Designing a helical minibinder against shikimate kinase

The site on this shikimate kinase, from a bacterium of the Terrabacteria group, poses a problem of mixed chemistry. Aromatic rings and small alanines form a greasy helical surface, bordered by charged and polar groups. A binder has to cover the first without stranding the second away from water. Our candidate is an 81-residue minibinder with three helices.

Target sequence: MRIYLIGMMGSGKSTLGKELAKALNYTFIDMDHYIEEKCCKFIDEIFRDYGEAWFRAFETNTLKEFKKMDNVVIATGGGVIKNKKHKEIMDGKCIYLSVPLDVLEARLEGDETRPLLKTKTVKEILEERIPLYEYFADIKVENVNMESAIKEIMEALKWRY

Starting binder: QQVELTEEEERRFEKLFDQVFATAQEDDELMERFMKIGGEVDGDEEDNSPEARRARFYRRKDEYRQIFMEKILERRREQLQ

Modelled complex:
């Protein structure tokens, strides 16, 4: 099975994704790191050197490469849901990791590494993205307690072992 | 100042560019973003069907390759200063 995790920055896609992959005996892939390794550049360098249009095309190409993989948990990059055509390419199970706004704000407090937070509040970003997360999601799980979230995901996948 | 990519860097660029270009050709929104970068002339073409636009985009492949190569070389020149 191929599993995609979508959600806000601070939703725990990478942390939960690693633990979920471990529980399933699957491979874990962080999509942003995968792209950085392929390009031999950090994400911000890719945007600066090639531009956003190039990055968005490479993002789509990367999702097509993931279709060739099996038994993987993929923590997706934040921009993946902005292209609705990605829903057809992401033909595995798409899991929206939701987190209450106040928890997101606490987790992201003082985070200066995210460009969007320099121009928008967490609330503004979340409100813009919720319809897209819901459009993509096959399963919605709240990630306040990771062990409970993983148990809920595995029950929703009807995992048997 | 003349700045060059290593042989490995050139191979990586060519591979990544081919993947990106093929993907953009298959996605109208991505293709239109690339056309804006290349300075596409709007509206005067006799045939603006999706097929005709895709063919024109494909014919400019080498031009787009050079645009992105120059961006990389400019970035490297800046780092060396």
């Amino acid at each position: 099975m191929r599993i995609y995790l979508i959600g806000m920055m601070g939703s725990g896609k990478s942390t939960l994704g690693k633990e979920l992959a471990k529980a399933l005996n699957y491979t874990f892939i962080d999509m942003d790191h995968y792209i950085e390794e392929k390009c031999c550049k950090f994400i911000d360098e890719i945007f600066r050197d090639y531009g956003e249009a190039w990055f968005r095309a490479f993002e789509t190409n990367t999702l097509k490469e993931f279709k060739k993989m099996d038994n993987v948990v993929i923590a997706t990059g934040g921009g993946v849901i902005k292209n609705k055509k990605h829903k057809e390419i992401m033909d595995g199970k798409c899991i929206y990791l939701s987190v209450p706004l106040d928890v997101l704000e606490a987790r992201l407090e003082g985070d200066e590494t995210r460009p969007l937070l320099k121009t928008k509040t967490v609330k503004e970003i979340l409100e813009e993205r919720i319809p897209l997360y819901e459009y993509f999601a096959d399963i919605k799980v709240e990630n306040v307690n990771m062990e409970s979230a993983i148990k809920e995901i595995m029950e929703a996948l009807k995992w048997r072992y | 100042q003349q700045v060059e990519l290593t042989e490995e860097e050139e191979r990586r660029f060519e591979k990544l560019f081919d993947q990106v270009f093929a993907t953009a050709q298959e996605d109208d929104e991505l293709m239109e973003r690339f056309m804006k970068i290349g300075g596409e002339v709007d509206g005067d073409e006799e045939d603006n069907s999706p097929e005709a636009r895709r063919a024109r985009f494909y014919r400019r492949k080498d031009e787009y390759r050079q645009i992105f190569m120059e961006k990389i070389l400019e970035r490297r020149r800046e780092q060396l200063q």

All structures and binding changes described here are a model's predictions, not experimental observations.

At the start, the binder's L16, V20, F34 and F68 gather around the target's W54. Binder helix 1 runs from the target's C39 and C40 to its K64, helix 2 covers A53 and A57, and helix 3 reaches R48, D49 and Y50. Each trial edits the best design so far, which I call the parent. Edits always refer to binder residues.

1. E14D shortens a glutamate in helix 1 that has no steady contact with the target. Computed binding goes down sharply, and the model cannot place the binder with confidence. The contacts do not explain this. Aspartate favors helices less than glutamate does, so the cost may lie within the binder itself.

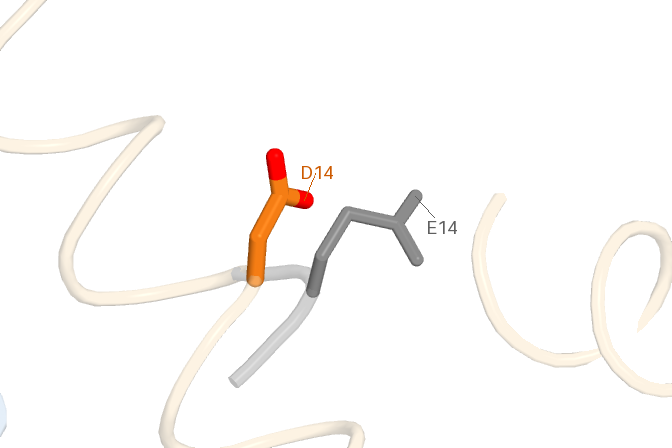
E14D, with no target residue near enough to draw; in the close-ups, old side chains are gray, new ones orange and target residues blue. These views use one predicted model apiece and draw its polar contacts as dashes; the discussion ignores those that don't recur across predictions.

2. Q79L puts a hydrophobic side chain near the end of helix 3, where the glutamine makes no lasting target contact. The variant underperforms in silico. Leucine finds no partner either, and the binder adopts a different pose, for reasons the contacts leave unclear.

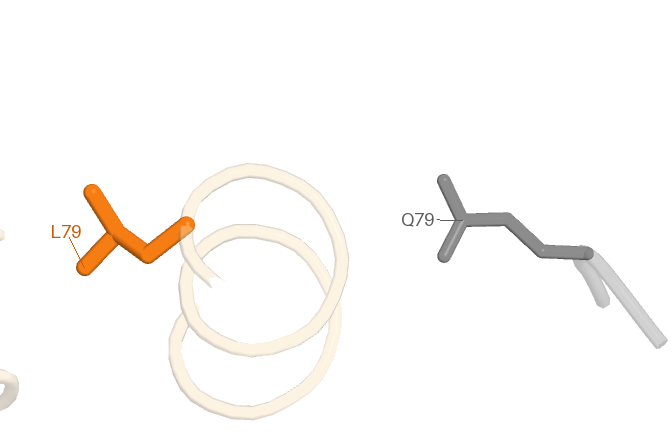
Q79L, with the old binder laid onto the new pose and no target residue within drawing range.

3. L16D and T23A change two positions in helix 1. L16 lies against the target's C39, W54 and F58, while T23 rests on A57, T60 and N61 and hydrogen-bonds to N61. Predicted affinity decreases greatly. D16 keeps W54 and F58 but loses C39, and A23 lets go of N61. The binder's Q19 takes up a hydrogen bond to N61 and its R33 pairs with the target's E52, but the salt bridge from binder D27 to target K85 disappears. A carboxylate against aromatic rings and the loss of the threonine are both plausible costs, which this trial cannot separate.

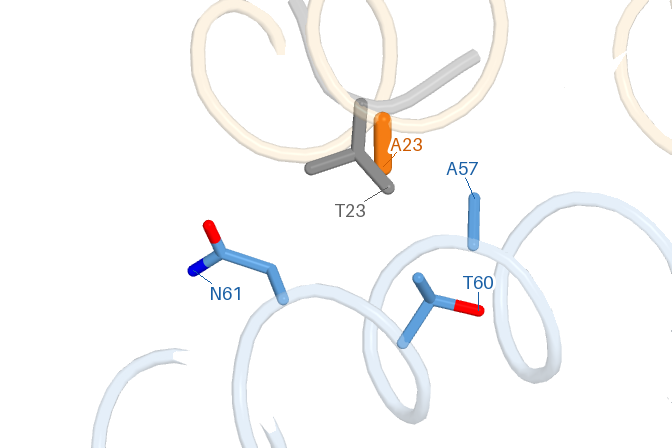
T23A beside the target's A57, T60 and N61.

4. F13V shrinks a helix 1 residue that sits against the target's Y50, and I37W enlarges a helix 2 residue that only grazes A53. Predicted binding is much reduced, with no reliable pose. Valine may be too short to reach the tyrosine, or tryptophan too large for the space available. Neither edit is tested alone.

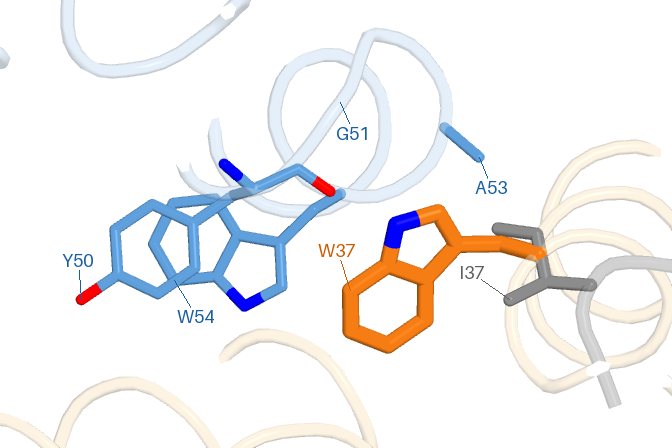
I37W, laid onto the parent's pose, near the target's Y50, G51, A53 and W54.

5. L16D is now paired with K71R. The leucine covers the target's C39, W54 and F58, and the lysine, in helix 3, brushes D49 and Y50. Together the edits are expected to hurt. D16 retains only F58, while R71 gains a hydrogen bond to the backbone of Y50, and the binder's R33 again pairs with E52. My inference is that the new polar contacts cannot repay the cost of putting a charge into a hydrophobic patch.

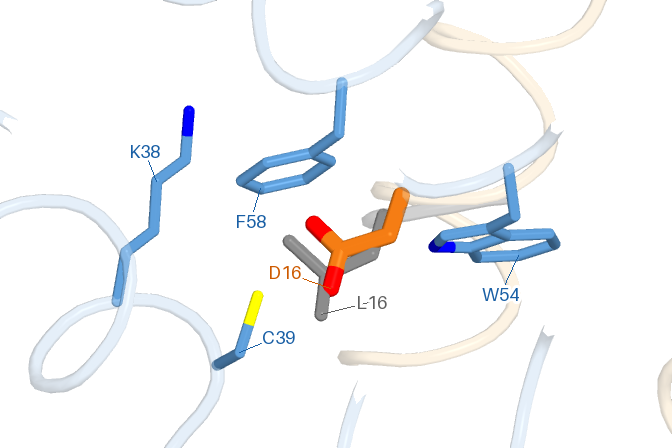
L16D with the target's K38, C39, W54 and F58.

6. I72L swaps one isomer for another in helix 3, where the isoleucine leans on the target's Y50. The variant outperforms the parent in silico. L72 keeps Y50 and also reaches D49. Leucine branches one carbon farther from the backbone, which probably fits this edge better, and it is also more comfortable in a helix. I72L is carried forward into the new parent.

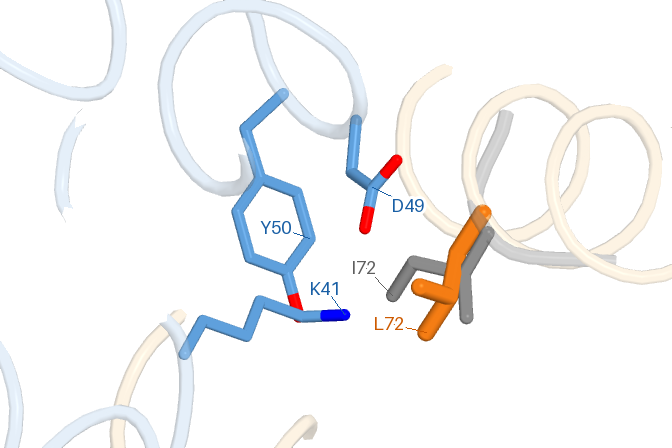
I72L with the target's K41, D49 and Y50.

7. T23A, on its own, removes the hydroxyl and methyl of the threonine that touches the target's A57 and T60 and hydrogen-bonds to N61. Computed binding goes down steeply. Alanine holds only A57, and the pose shifts: the binder's R12 and L16 leave C39, its F13 leaves Y50, and its E9, R12 and F13 settle against the target's F42. The threonine seems to keep helix 1 in register by combining a close fit with a directional bond. This edit could also account for much of the loss in trial 3.

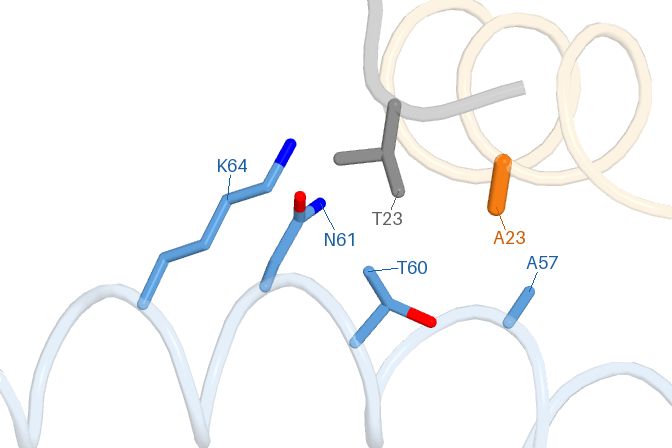
T23A among the target's A57, T60, N61 and K64.

8. Q19F is combined with T23A. In helix 1, Q19 lightly touches the target's F58, N61 and E65, one turn from the threonine that bonds to N61. Predicted affinity decreases by a wide margin, and no dependable pose emerges. Both edits remove polar groups beside N61, but T23A is already costly alone, so we learn little about the phenylalanine.

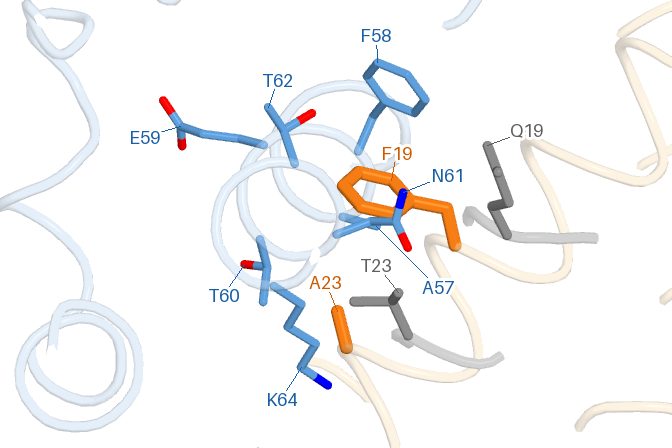
Q19F and T23A, laid onto the parent's pose, near the target's A57, F58, T60, N61 and K64.

9. D27L replaces the loop aspartate that forms a salt bridge with the target's K85, and K71Y replaces the lysine at the fringe of D49 and Y50. The pair underperforms badly in silico, leaving the binder's placement uncertain. Leucine cannot make the salt bridge, and tyrosine removes a positive charge near an acidic target residue. Either change could be responsible.

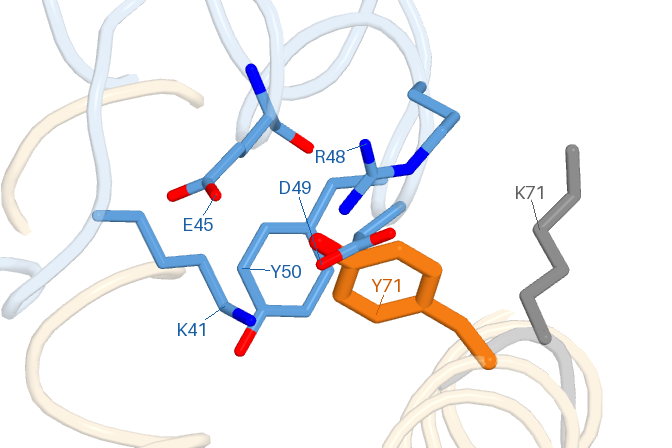
K71Y, laid onto the parent's pose, near the target's K41, E45, R48, D49 and Y50.

10. T23L and I37M put longer hydrophobic side chains at two sites. T23 fits against the target's A57, T60 and N61, and I37 makes glancing contact with A53. Predicted binding is strongly reduced, and the model settles on no convincing complex. Like alanine, leucine cannot hydrogen-bond to N61, and it may also crowd the site. The methionine's share is unknown.

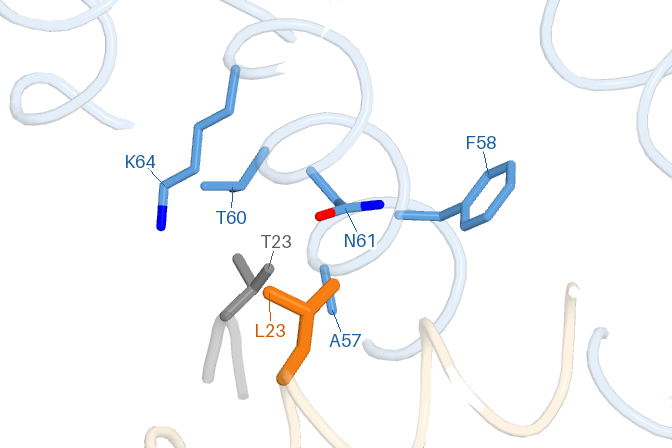
T23L with the target's A57, F58, T60, N61 and K64.

11. R12H and V20A both shorten helix 1 residues. R12 lies along the target's C39 and C40, and V20 nestles among W54, A57 and F58. The combination is expected to hurt severely, and it yields no trustworthy pose. Alanine would probably leave a gap in the hydrophobic center, and histidine lacks arginine's long, flexible stem. The two effects cannot be told apart here.

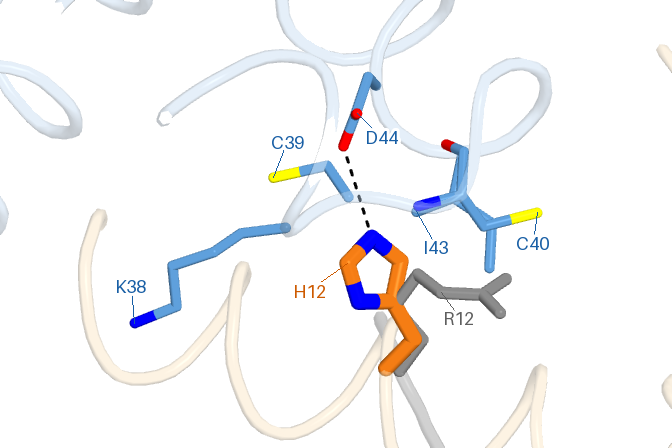
R12H near the target's K38, C39, C40, I43 and D44.

12. Q19F is tried alone, replacing the glutamine that skims the target's F58, N61 and E65. Computed binding goes down drastically, and the pose cannot be assigned with confidence. The phenylalanine is therefore harmful in the model even with T23 intact. Although F58 might seem an inviting partner, a rigid ring may crowd the helix or screen N61 and E65 from water.

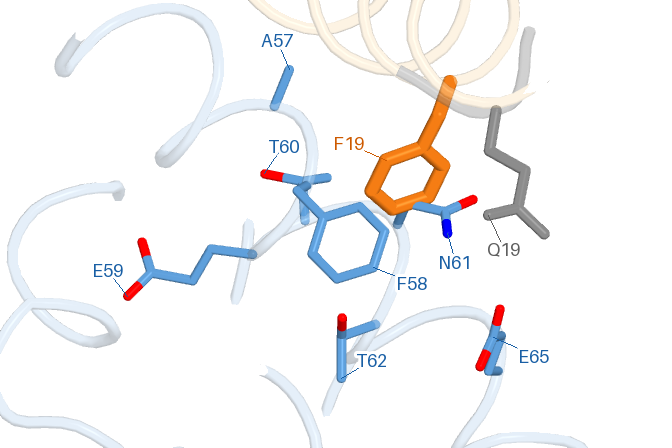
Q19F, laid onto the parent's pose, near the target's A57, F58, N61, T62 and E65.

13. E29D shortens a helix 2 glutamate that only just reaches the target's K85, and K71R replaces the lysine that brushes D49 and Y50. Predicted affinity increases. D29 forms a salt bridge with K85, while R71 lies against D49 and Y50 and hydrogen-bonds to the backbone of R48 and D49. An unfavorable approach between the binder's R33 and the target's R56 also disappears. The shorter acid may present its charge better, and arginine's guanidinium is well suited to backbone carbonyls. Neither edit can claim the gain alone, although this outcome supports L16D as the liability in trial 5. Both are carried forward alongside I72L.

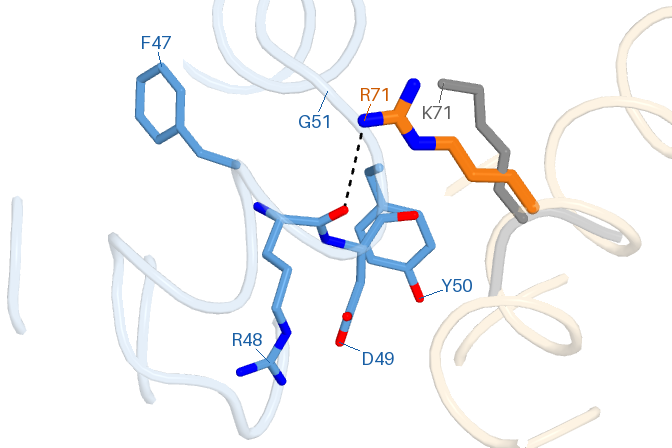
K71R with the target's F47, R48, D49, Y50 and G51.

14. Q19F and T23A are applied to the updated parent, again replacing the glutamine at the edge of the target's F58, N61 and E65 and the threonine bonded to N61. The variant falls far short of the parent in silico, with no credible pose. The added contacts in helices 2 and 3 apparently cannot make up for disturbing this part of helix 1.

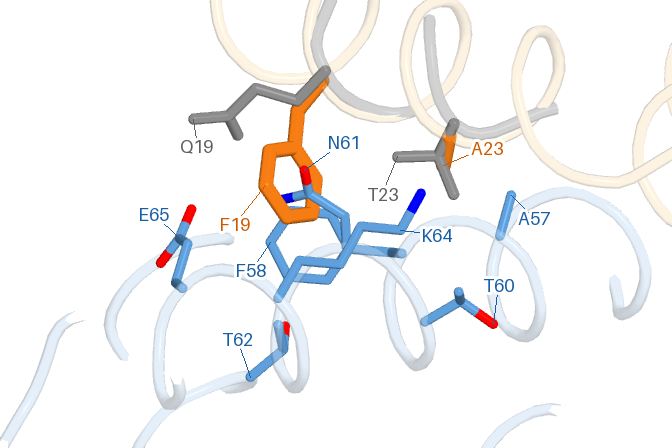
Q19F and T23A, laid onto the parent's pose, near the target's A57, F58, T60, N61, K64 and E65.

15. T23A is paired with R53L. The threonine contacts the target's A57, T60 and N61, whereas the binder's R53, in helix 3, has no steady partner on the target. Predicted binding is greatly reduced, and the binder's position is unresolved. Given trial 7, losing the threonine could be explanation enough, so R53L itself cannot be judged.

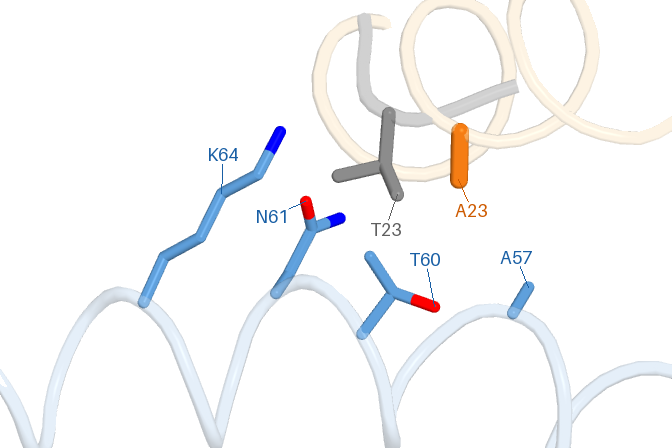
T23A facing the target's A57, T60, N61 and K64.

16. R75S trims a helix 3 arginine that lies across the target's R48 and D49. Predicted affinity decreases markedly. Serine makes no lasting contact, and the binder takes up a different pose. The arginine's reach, and perhaps its charge near D49, appear to secure this end of the interface.

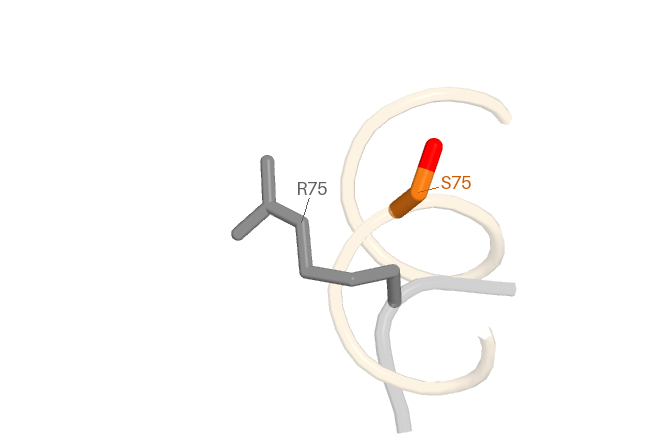
R75S, with the old binder laid onto the new pose and no target residue close enough to show.

17. Q19F is made alone in the current parent, at the glutamine that lightly contacts the target's F58, N61 and E65. Computed binding goes down heavily, again without a well-defined pose. The agreement with trial 12 suggests that a lightly touching residue may still have little room for a large ring.

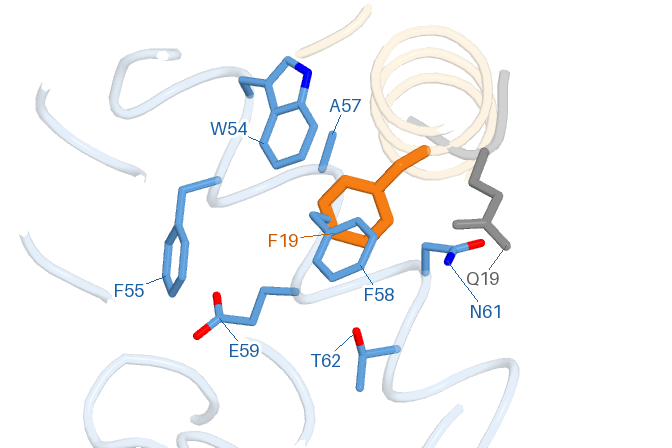
Q19F, laid onto the parent's pose, near the target's W54, A57, F58, N61 and T62.

The best design is the one from trial 13, which carries E29D, K71R and I72L. It outperforms the starting binder in silico, and its interface is predicted with confidence.

Final binder: QQVELTEEEERRFEKLFDQVFATAQEDDDLMERFMKIGGEVDGDEEDNSPEARRARFYRRKDEYRQIFMERLLERRREQLQ

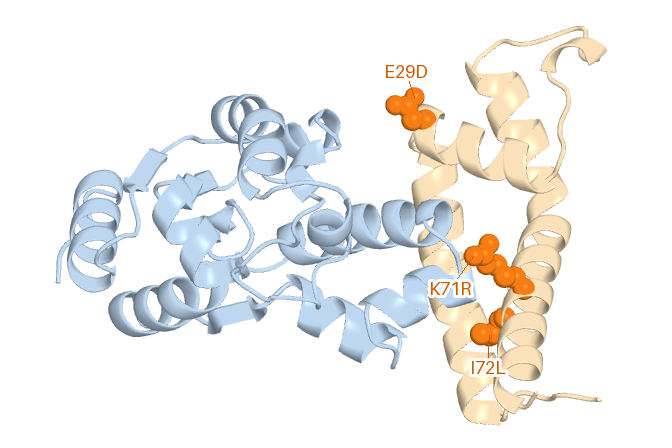
The whole final complex, with the target pale blue, the binder pale orange and the side chains that differ from the start as orange spheres.

For this target, the predictions favor a hydrophobic center with well-placed polar groups around it. The binder's L16, V20, F34 and F68 cover the target's W54 and its neighbors, while binder F13 meets Y50, L30 covers R56 and A57, and R12 lies along C39 and C40. These roles rest on modelled contacts and, for some, on paired edits. Single edits give firmer evidence: position 23 favors threonine, small and able to hydrogen-bond to the target's N61; position 72 prefers leucine to isoleucine against D49 and Y50; and position 75 prefers a long arginine to serine across R48 and D49.

Around the rim, the favored design has arginine at binder position 71 bonding to the target's backbone, aspartates at 27 and 29 facing the target's K85, and glutamate at 26 facing K64. The predictions argue against phenylalanine at binder position 19, alanine at 23 and, less directly, an acid at 16. They also caution against treating positions away from the interface as free, since E14D and Q79L each lower computed binding without any steady target contact to lose.